A binder for ATP synthase subunit delta from Chloroflexota faces a mixed chemical problem. The site combines hydrophobic side chains and glycine-rich loops with charged residues, so a partner must cover the greasy surface without leaving polar groups stranded away from water. All structures and binding effects described here come from a prediction model, not from laboratory tests.

The target: MVKAQELSRKYATAVFSQALEKWFAALNSVQEKLATNPALFQELGDTSRSFEERKQALDAVLPDTSDQYVKNFFYLMLKEGNLDILPDVIAQLNWMAKGGPQVQVARVTTAIELSDSEKEQFRQKLRQKYGEGLEFQFNIDASIVGGVVVQVGDKIIDGSVATRLESMSNLLGVTS

The starting binder, a minibinder of two helices: SAEEQAEALLRRLERSLEAALARALGEIDRLYASGEGTPEAIAEVQRDLRQELHDLFVDYMLKKIDLQPDNQ

The variant carrying Glu18 to Asp, Gln46 to Leu and Asn71 to Ser is set against the starting binder, and its predicted binding is about the same. Leu46 gives up a hydrogen bond to the backbone of target Leu171, and Asp18 finds no steady partner. Ser71 keeps the bond to target Lys129, which joins backbone to backbone and needs no particular side chain. The start remains the running best.

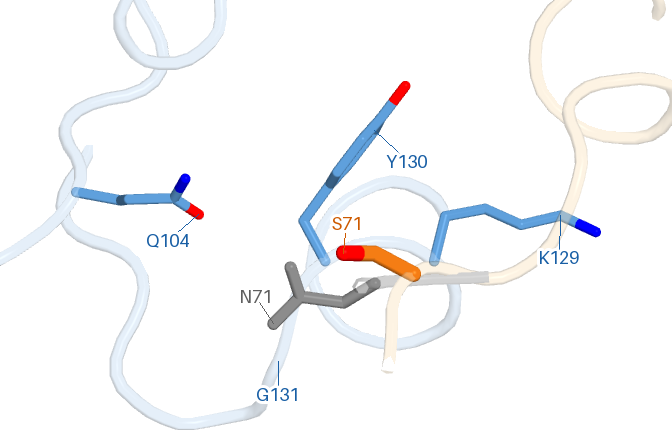
Asn71 to Ser near target Lys129 and Tyr130, with the old side chain gray, the new one orange and target residues blue. Each close-up shows one of several predicted models, with close polar atoms joined by dashes; a bond that most other predictions lack is treated as absent in the text.

The mutant combining His54 to Tyr, Phe57 to Gln and Met61 to Tyr is predicted to bind far less avidly than the running best. Originally, His54 hydrogen-bonds to target Glu118, Phe57 covers target Gly146 and Gly147, and Met61 lies among target Phe122, Val148, Val150 and Ile157. The mutant cannot be placed reliably and is dropped. Disruption of this largely nonpolar fit is a plausible cause, though no single swap can be blamed.

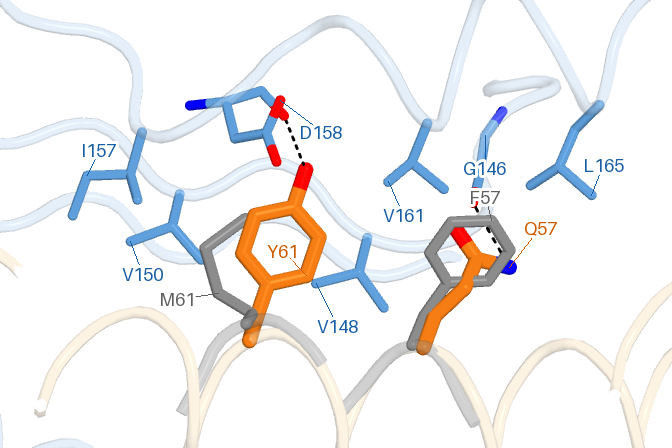
Met61 to Tyr and Phe57 to Gln, with target Gly146, Val148, Val150, Ile157 and Val161.

Variant Leu25 to Lys, modelled against the target, shows a gain in affinity and becomes the running best. Both side chains reach from the first helix to target Leu171. Elsewhere, the salt bridge to target Arg164 passes from binder Glu14 to Glu18, while binder Glu14 and Leu17 meet target Val161. Lysine may suit this spot because its hydrocarbon stem can touch leucine while its tip stays in water.

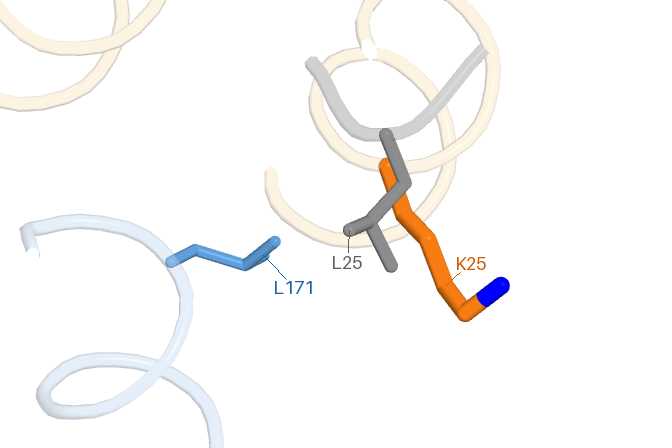
Leu25 to Lys beside target Leu171.

The Lys25 to Glu variant is compared with the running best, and its computed binding is indistinguishable. Contact with target Leu171 survives the charge reversal, suggesting that a polar tip on a flexible stem matters more than the sign of the charge. Lys25 stays.

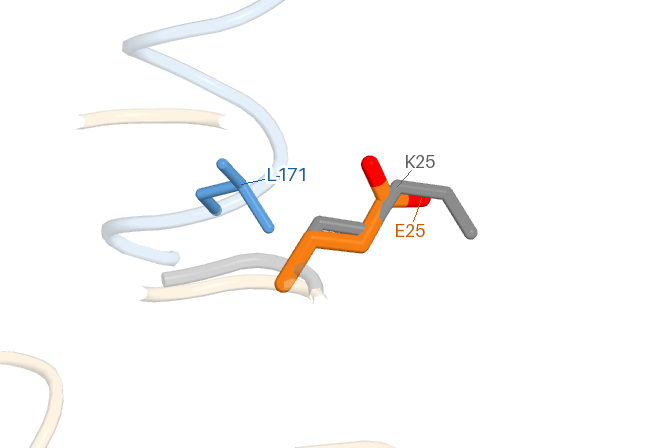
Lys25 to Glu beside target Leu171.

The Met61 to Leu mutant is expected to bind less avidly than the running best. Leucine still reaches from the second helix to target Phe122, Val148, Val150 and Ile157, but loses touch with Asp158. The longer, unbranched methionine probably follows this pocket more closely, and it is retained.

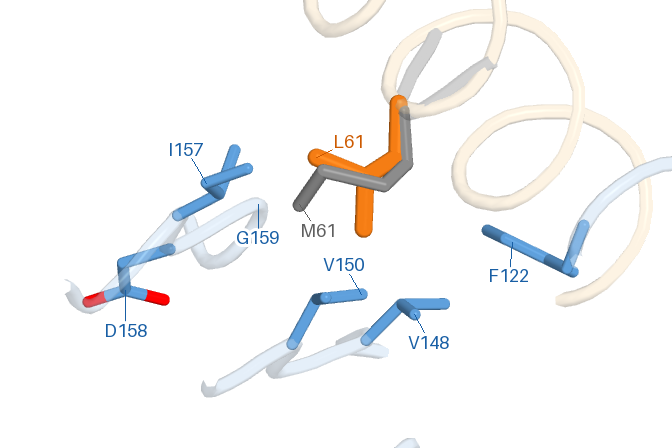
Met61 to Leu among target Phe122, Val148, Val150, Ile157 and Asp158.

The variant with Glu14 to Met, Gln46 to Tyr and Tyr60 to Ile shows a large loss in predicted affinity and is set aside. The old residues engage target Val161, Leu171 and Gly159, respectively, whereas none of the replacements holds a steady contact. The bridge from binder Glu18 to target Arg164 also disappears. The damage spans both helices and cannot be assigned to one swap.

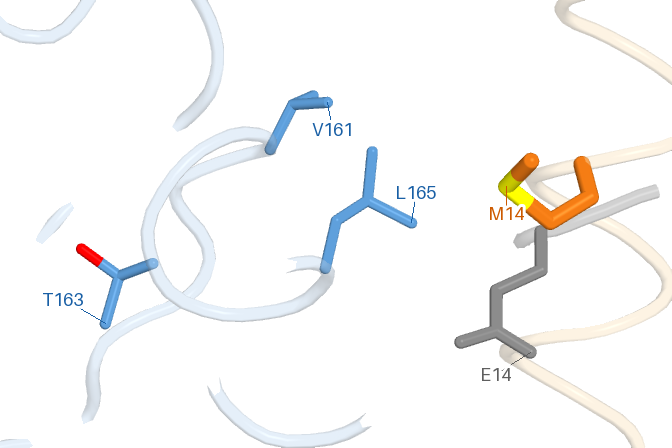
Glu14 to Met, with target Val161, Thr163 and Leu165.

Set against the running best, the Leu13 to His variant has superior predicted binding and takes its place. Leucine only grazes target Gly159 and Val161, histidine grazes just Val161, and binder Phe57 loses its contact with that valine. A more polar residue may suit the rim of the interface, but the contacts do not explain the gain.

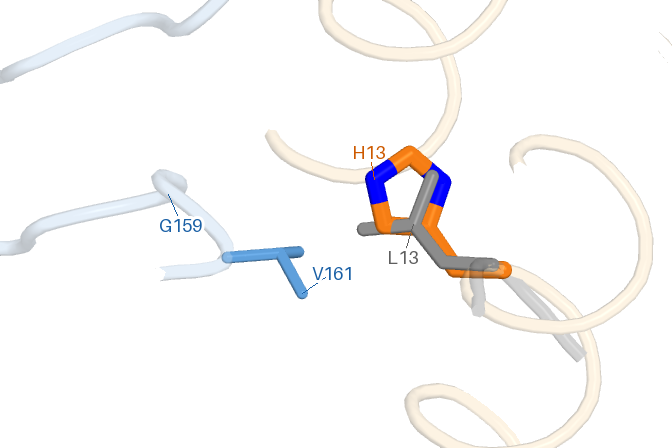
Leu13 to His near target Gly159 and Val161.

The Pro69 to Ile mutant is predicted to bind much as the running best does. Near the end of the second helix, proline merely brushes target Lys129, while isoleucine rests against Lys125, Gln128 and Lys129. However, the backbone hydrogen bonds from binder Asp66 and Gln68 to target Lys129 are lost, perhaps cancelling the benefit. The variant is not adopted.

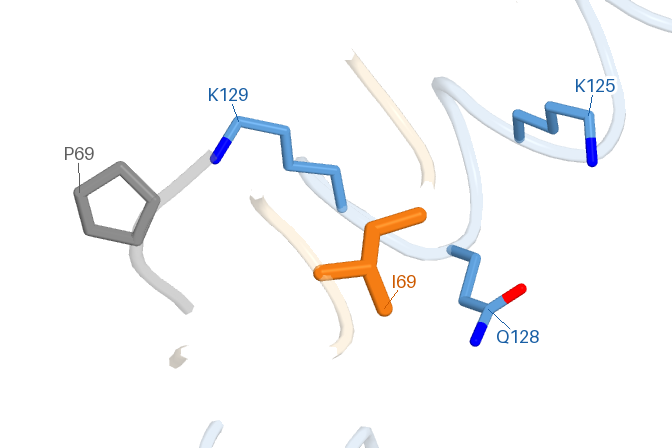
Pro69 to Ile by target Lys125, Gln128 and Lys129, with the old binder laid onto the new pose.

The variant joining Leu53 to Ile, Met61 to Arg and Lys64 to Arg registers a loss in computed affinity and is discarded. Both arginines form salt bridges with target Asp158, Arg61 adds hydrogen bonds to the target backbone, and Ile53 touches target Gly146 as well as Met168. Burying a charge beside target Phe122, Val148 and Val150 may cost more than these bonds repay, although the swaps are not tested separately.

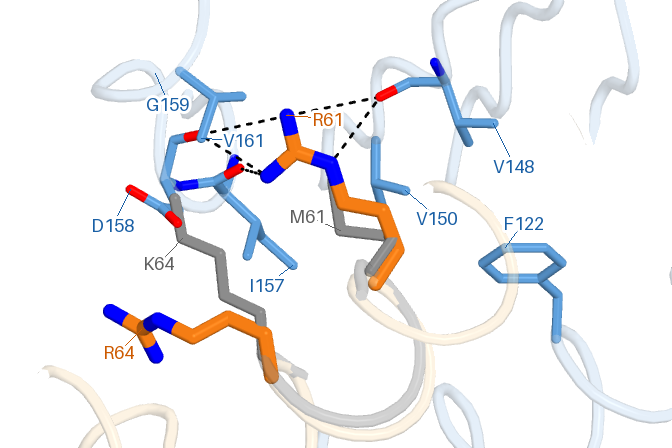
Met61 to Arg and Lys64 to Arg, with target Phe122, Val148, Val150, Ile157 and Asp158.

The Ile28 to Lys variant is weighed against the running best, and its modelled binding is about equal. Either residue only skims target Leu171, with lysine also approaching Asn170, so this first-helix position appears peripheral. Binder Gln46 loses its hydrogen bond to the target without evident cost. Ile28 stays.

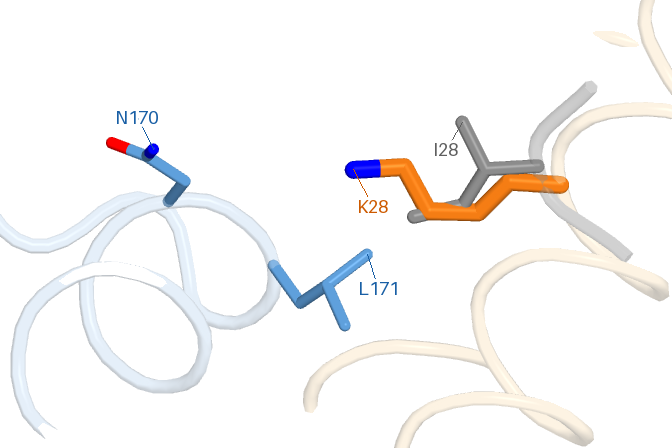
Ile28 to Lys near target Asn170 and Leu171.

The mutant bearing Glu18 to Asp, Pro69 to Ile and Asp70 to Ala is expected to bind more avidly than the running best, and all three swaps are carried forward. The shorter Asp18 keeps the salt bridge to target Arg164, and binder Glu14 now joins it. Ile69 lies against target Gln128 and Lys129, the nearby backbone hydrogen bonds are again lost, and Ala70 gives up only a faint contact with Lys129. The paired acids offer a plausible explanation, but Asp18 and Ile69 have each appeared in a neutral variant and Ala70 is untested alone, so credit belongs to the combination.

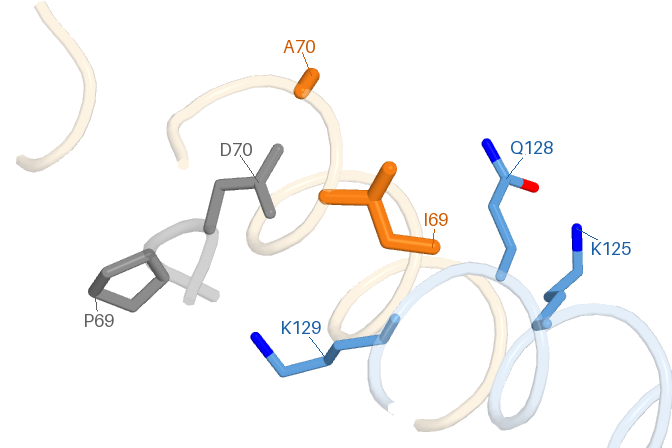
Pro69 to Ile and Asp70 to Ala by target Lys125, Gln128 and Lys129, with the old binder laid onto the new pose.

Variant Leu17 to Trp, modelled against the target, shows a large loss in affinity. Leucine sits against target Val161, whereas the indole meets Arg164 and Met168. On the neighbouring helix, binder Arg50, Phe57 and Met61 lose contact with target Ile112, Met168 and Asp158, respectively. The bulky ring seems to unsettle that helix, and Leu17 is kept.

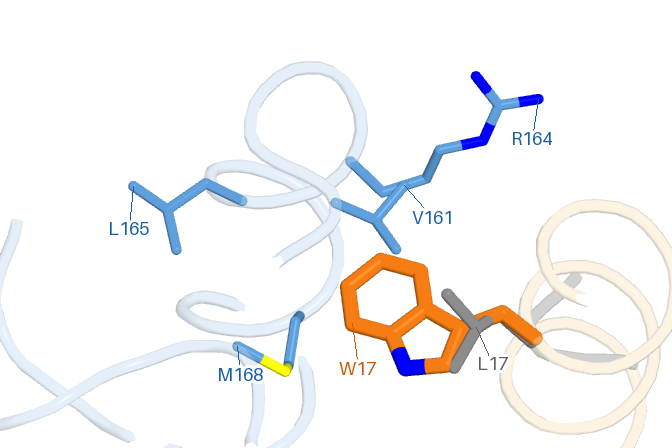
Leu17 to Trp, with target Val161, Arg164, Leu165 and Met168.

The Gln46 to Arg variant is set against the running best, and its predicted binding is indistinguishable. Early in the second helix, arginine reproduces both the hydrogen bond to the backbone of target Leu171 and the contact with Leu172. The added charge apparently contributes little, and Gln46 remains.

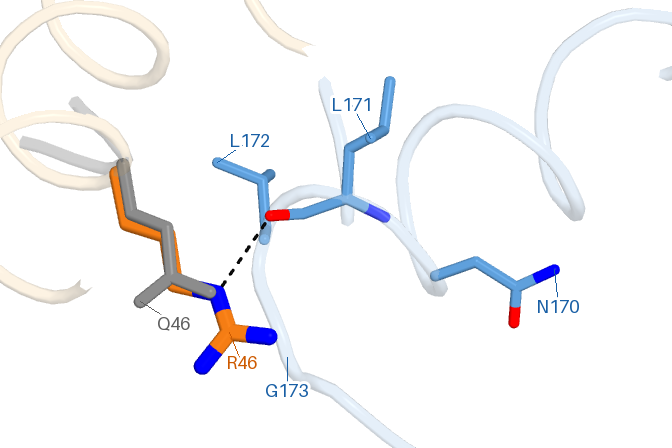
Gln46 to Arg beside target Leu171 and Leu172.

The Gln46 to Lys mutant is expected to bind about as well as the running best, which stays unchanged. Lysine still leans on target Leu172 but makes no hydrogen bond to Leu171. Together with the neutral variant containing Leu46, this suggests that the bond is dispensable.

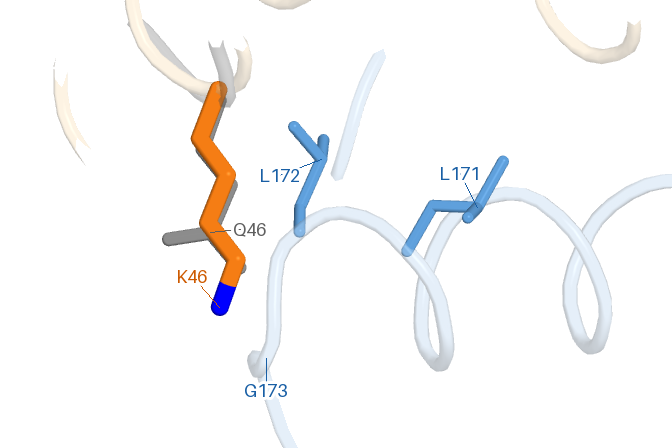
Gln46 to Lys beside target Leu171, Leu172 and Gly173.

The variant with Leu49 to Arg, Lys64 to Ser and Asp66 to Asn gives a loss in predicted affinity and is not kept. Arg49 retains target Leu172 but lets go of Leu171. The short Ser64 reaches neither target Ile157 nor the backbone of Asp158, and Asn66 reduces a salt bridge with target Lys125 to a hydrogen bond. Any of these changes could contribute.

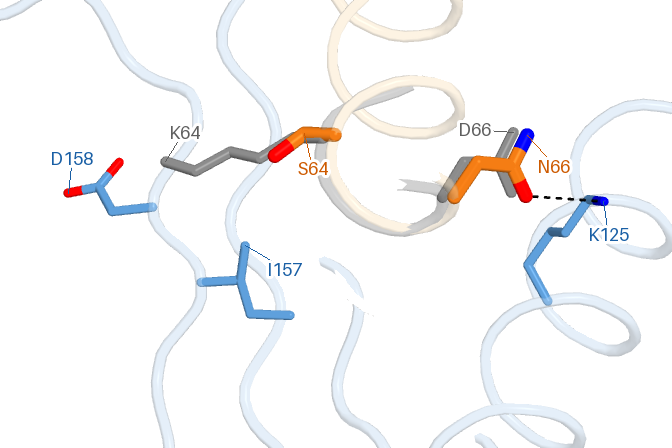
Asp66 to Asn and Lys64 to Ser, with target Lys125, Ile157 and Asp158.

Compared with the running best, the Gln46 to Trp variant has far inferior computed binding and is dropped. Tryptophan touches target Leu172, but binder Leu21 parts from target Leu171, and binder Leu49 from both leucines. Since lysine forgoes the hydrogen bond without penalty, the likelier cause is a rigid ring that pries neighbouring hydrophobic contacts apart.

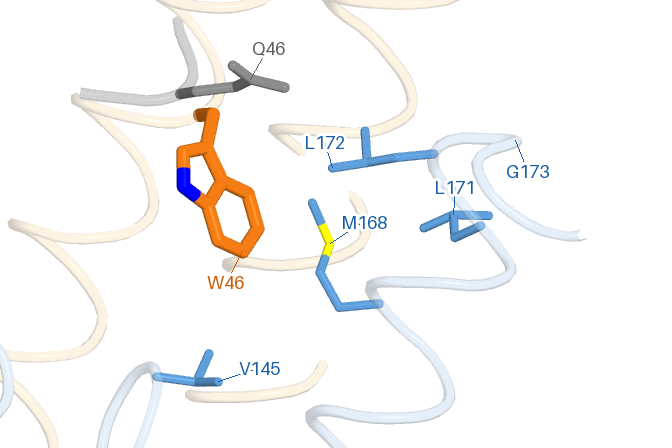
Gln46 to Trp, with target Val145, Met168, Leu171 and Leu172.

The best design overall carries Leu13 to His, Glu18 to Asp, Leu25 to Lys, Pro69 to Ile and Asp70 to Ala, and is predicted to bind far better than the start.

Its sequence: SAEEQAEALLRRHERSLDAALARAKGEIDRLYASGEGTPEAIAEVQRDLRQELHDLFVDYMLKKIDLQIANQ

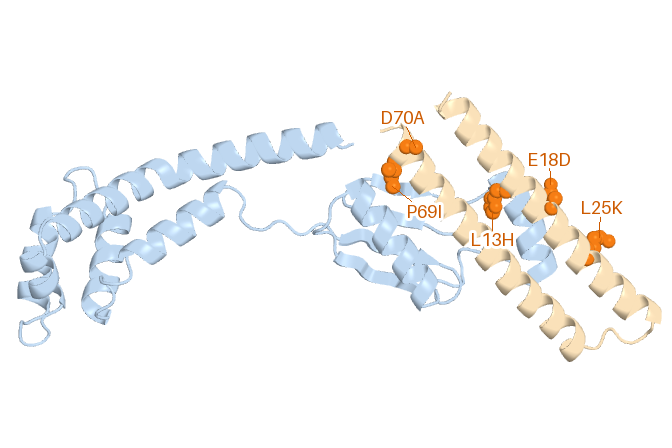
The final complex, with the target pale blue, the binder pale orange and side chains that differ from the start as orange spheres.

For this target, the predictions favor a closely fitted hydrophobic face on the binder's second helix: Phe57 over the glycine-rich loops, flexible Met61 in the pocket beside target Phe122, and Val58, Leu62 and Ile65 around that same ring. Binder Leu21, Leu49 and Leu53 cover the patch formed by target Met168, Leu171 and Leu172. Around this core, the preferred design pairs acids at 14 and 18 with target Arg164, His54 with target Glu118, Lys64 with the backbone of target Asp158, and Asp66 with target Lys125.

At the binder's rim, the predictions favor histidine at 13 and a charged residue of either sign at 25, with Ile69 and Ala70 supported as a set with Asp18. Position 46 accepts glutamine, arginine or lysine. The predictions argue against tryptophan at 17 or 46 and leucine at 61 and, less directly, against placing charge or extra bulk in the methionine pocket.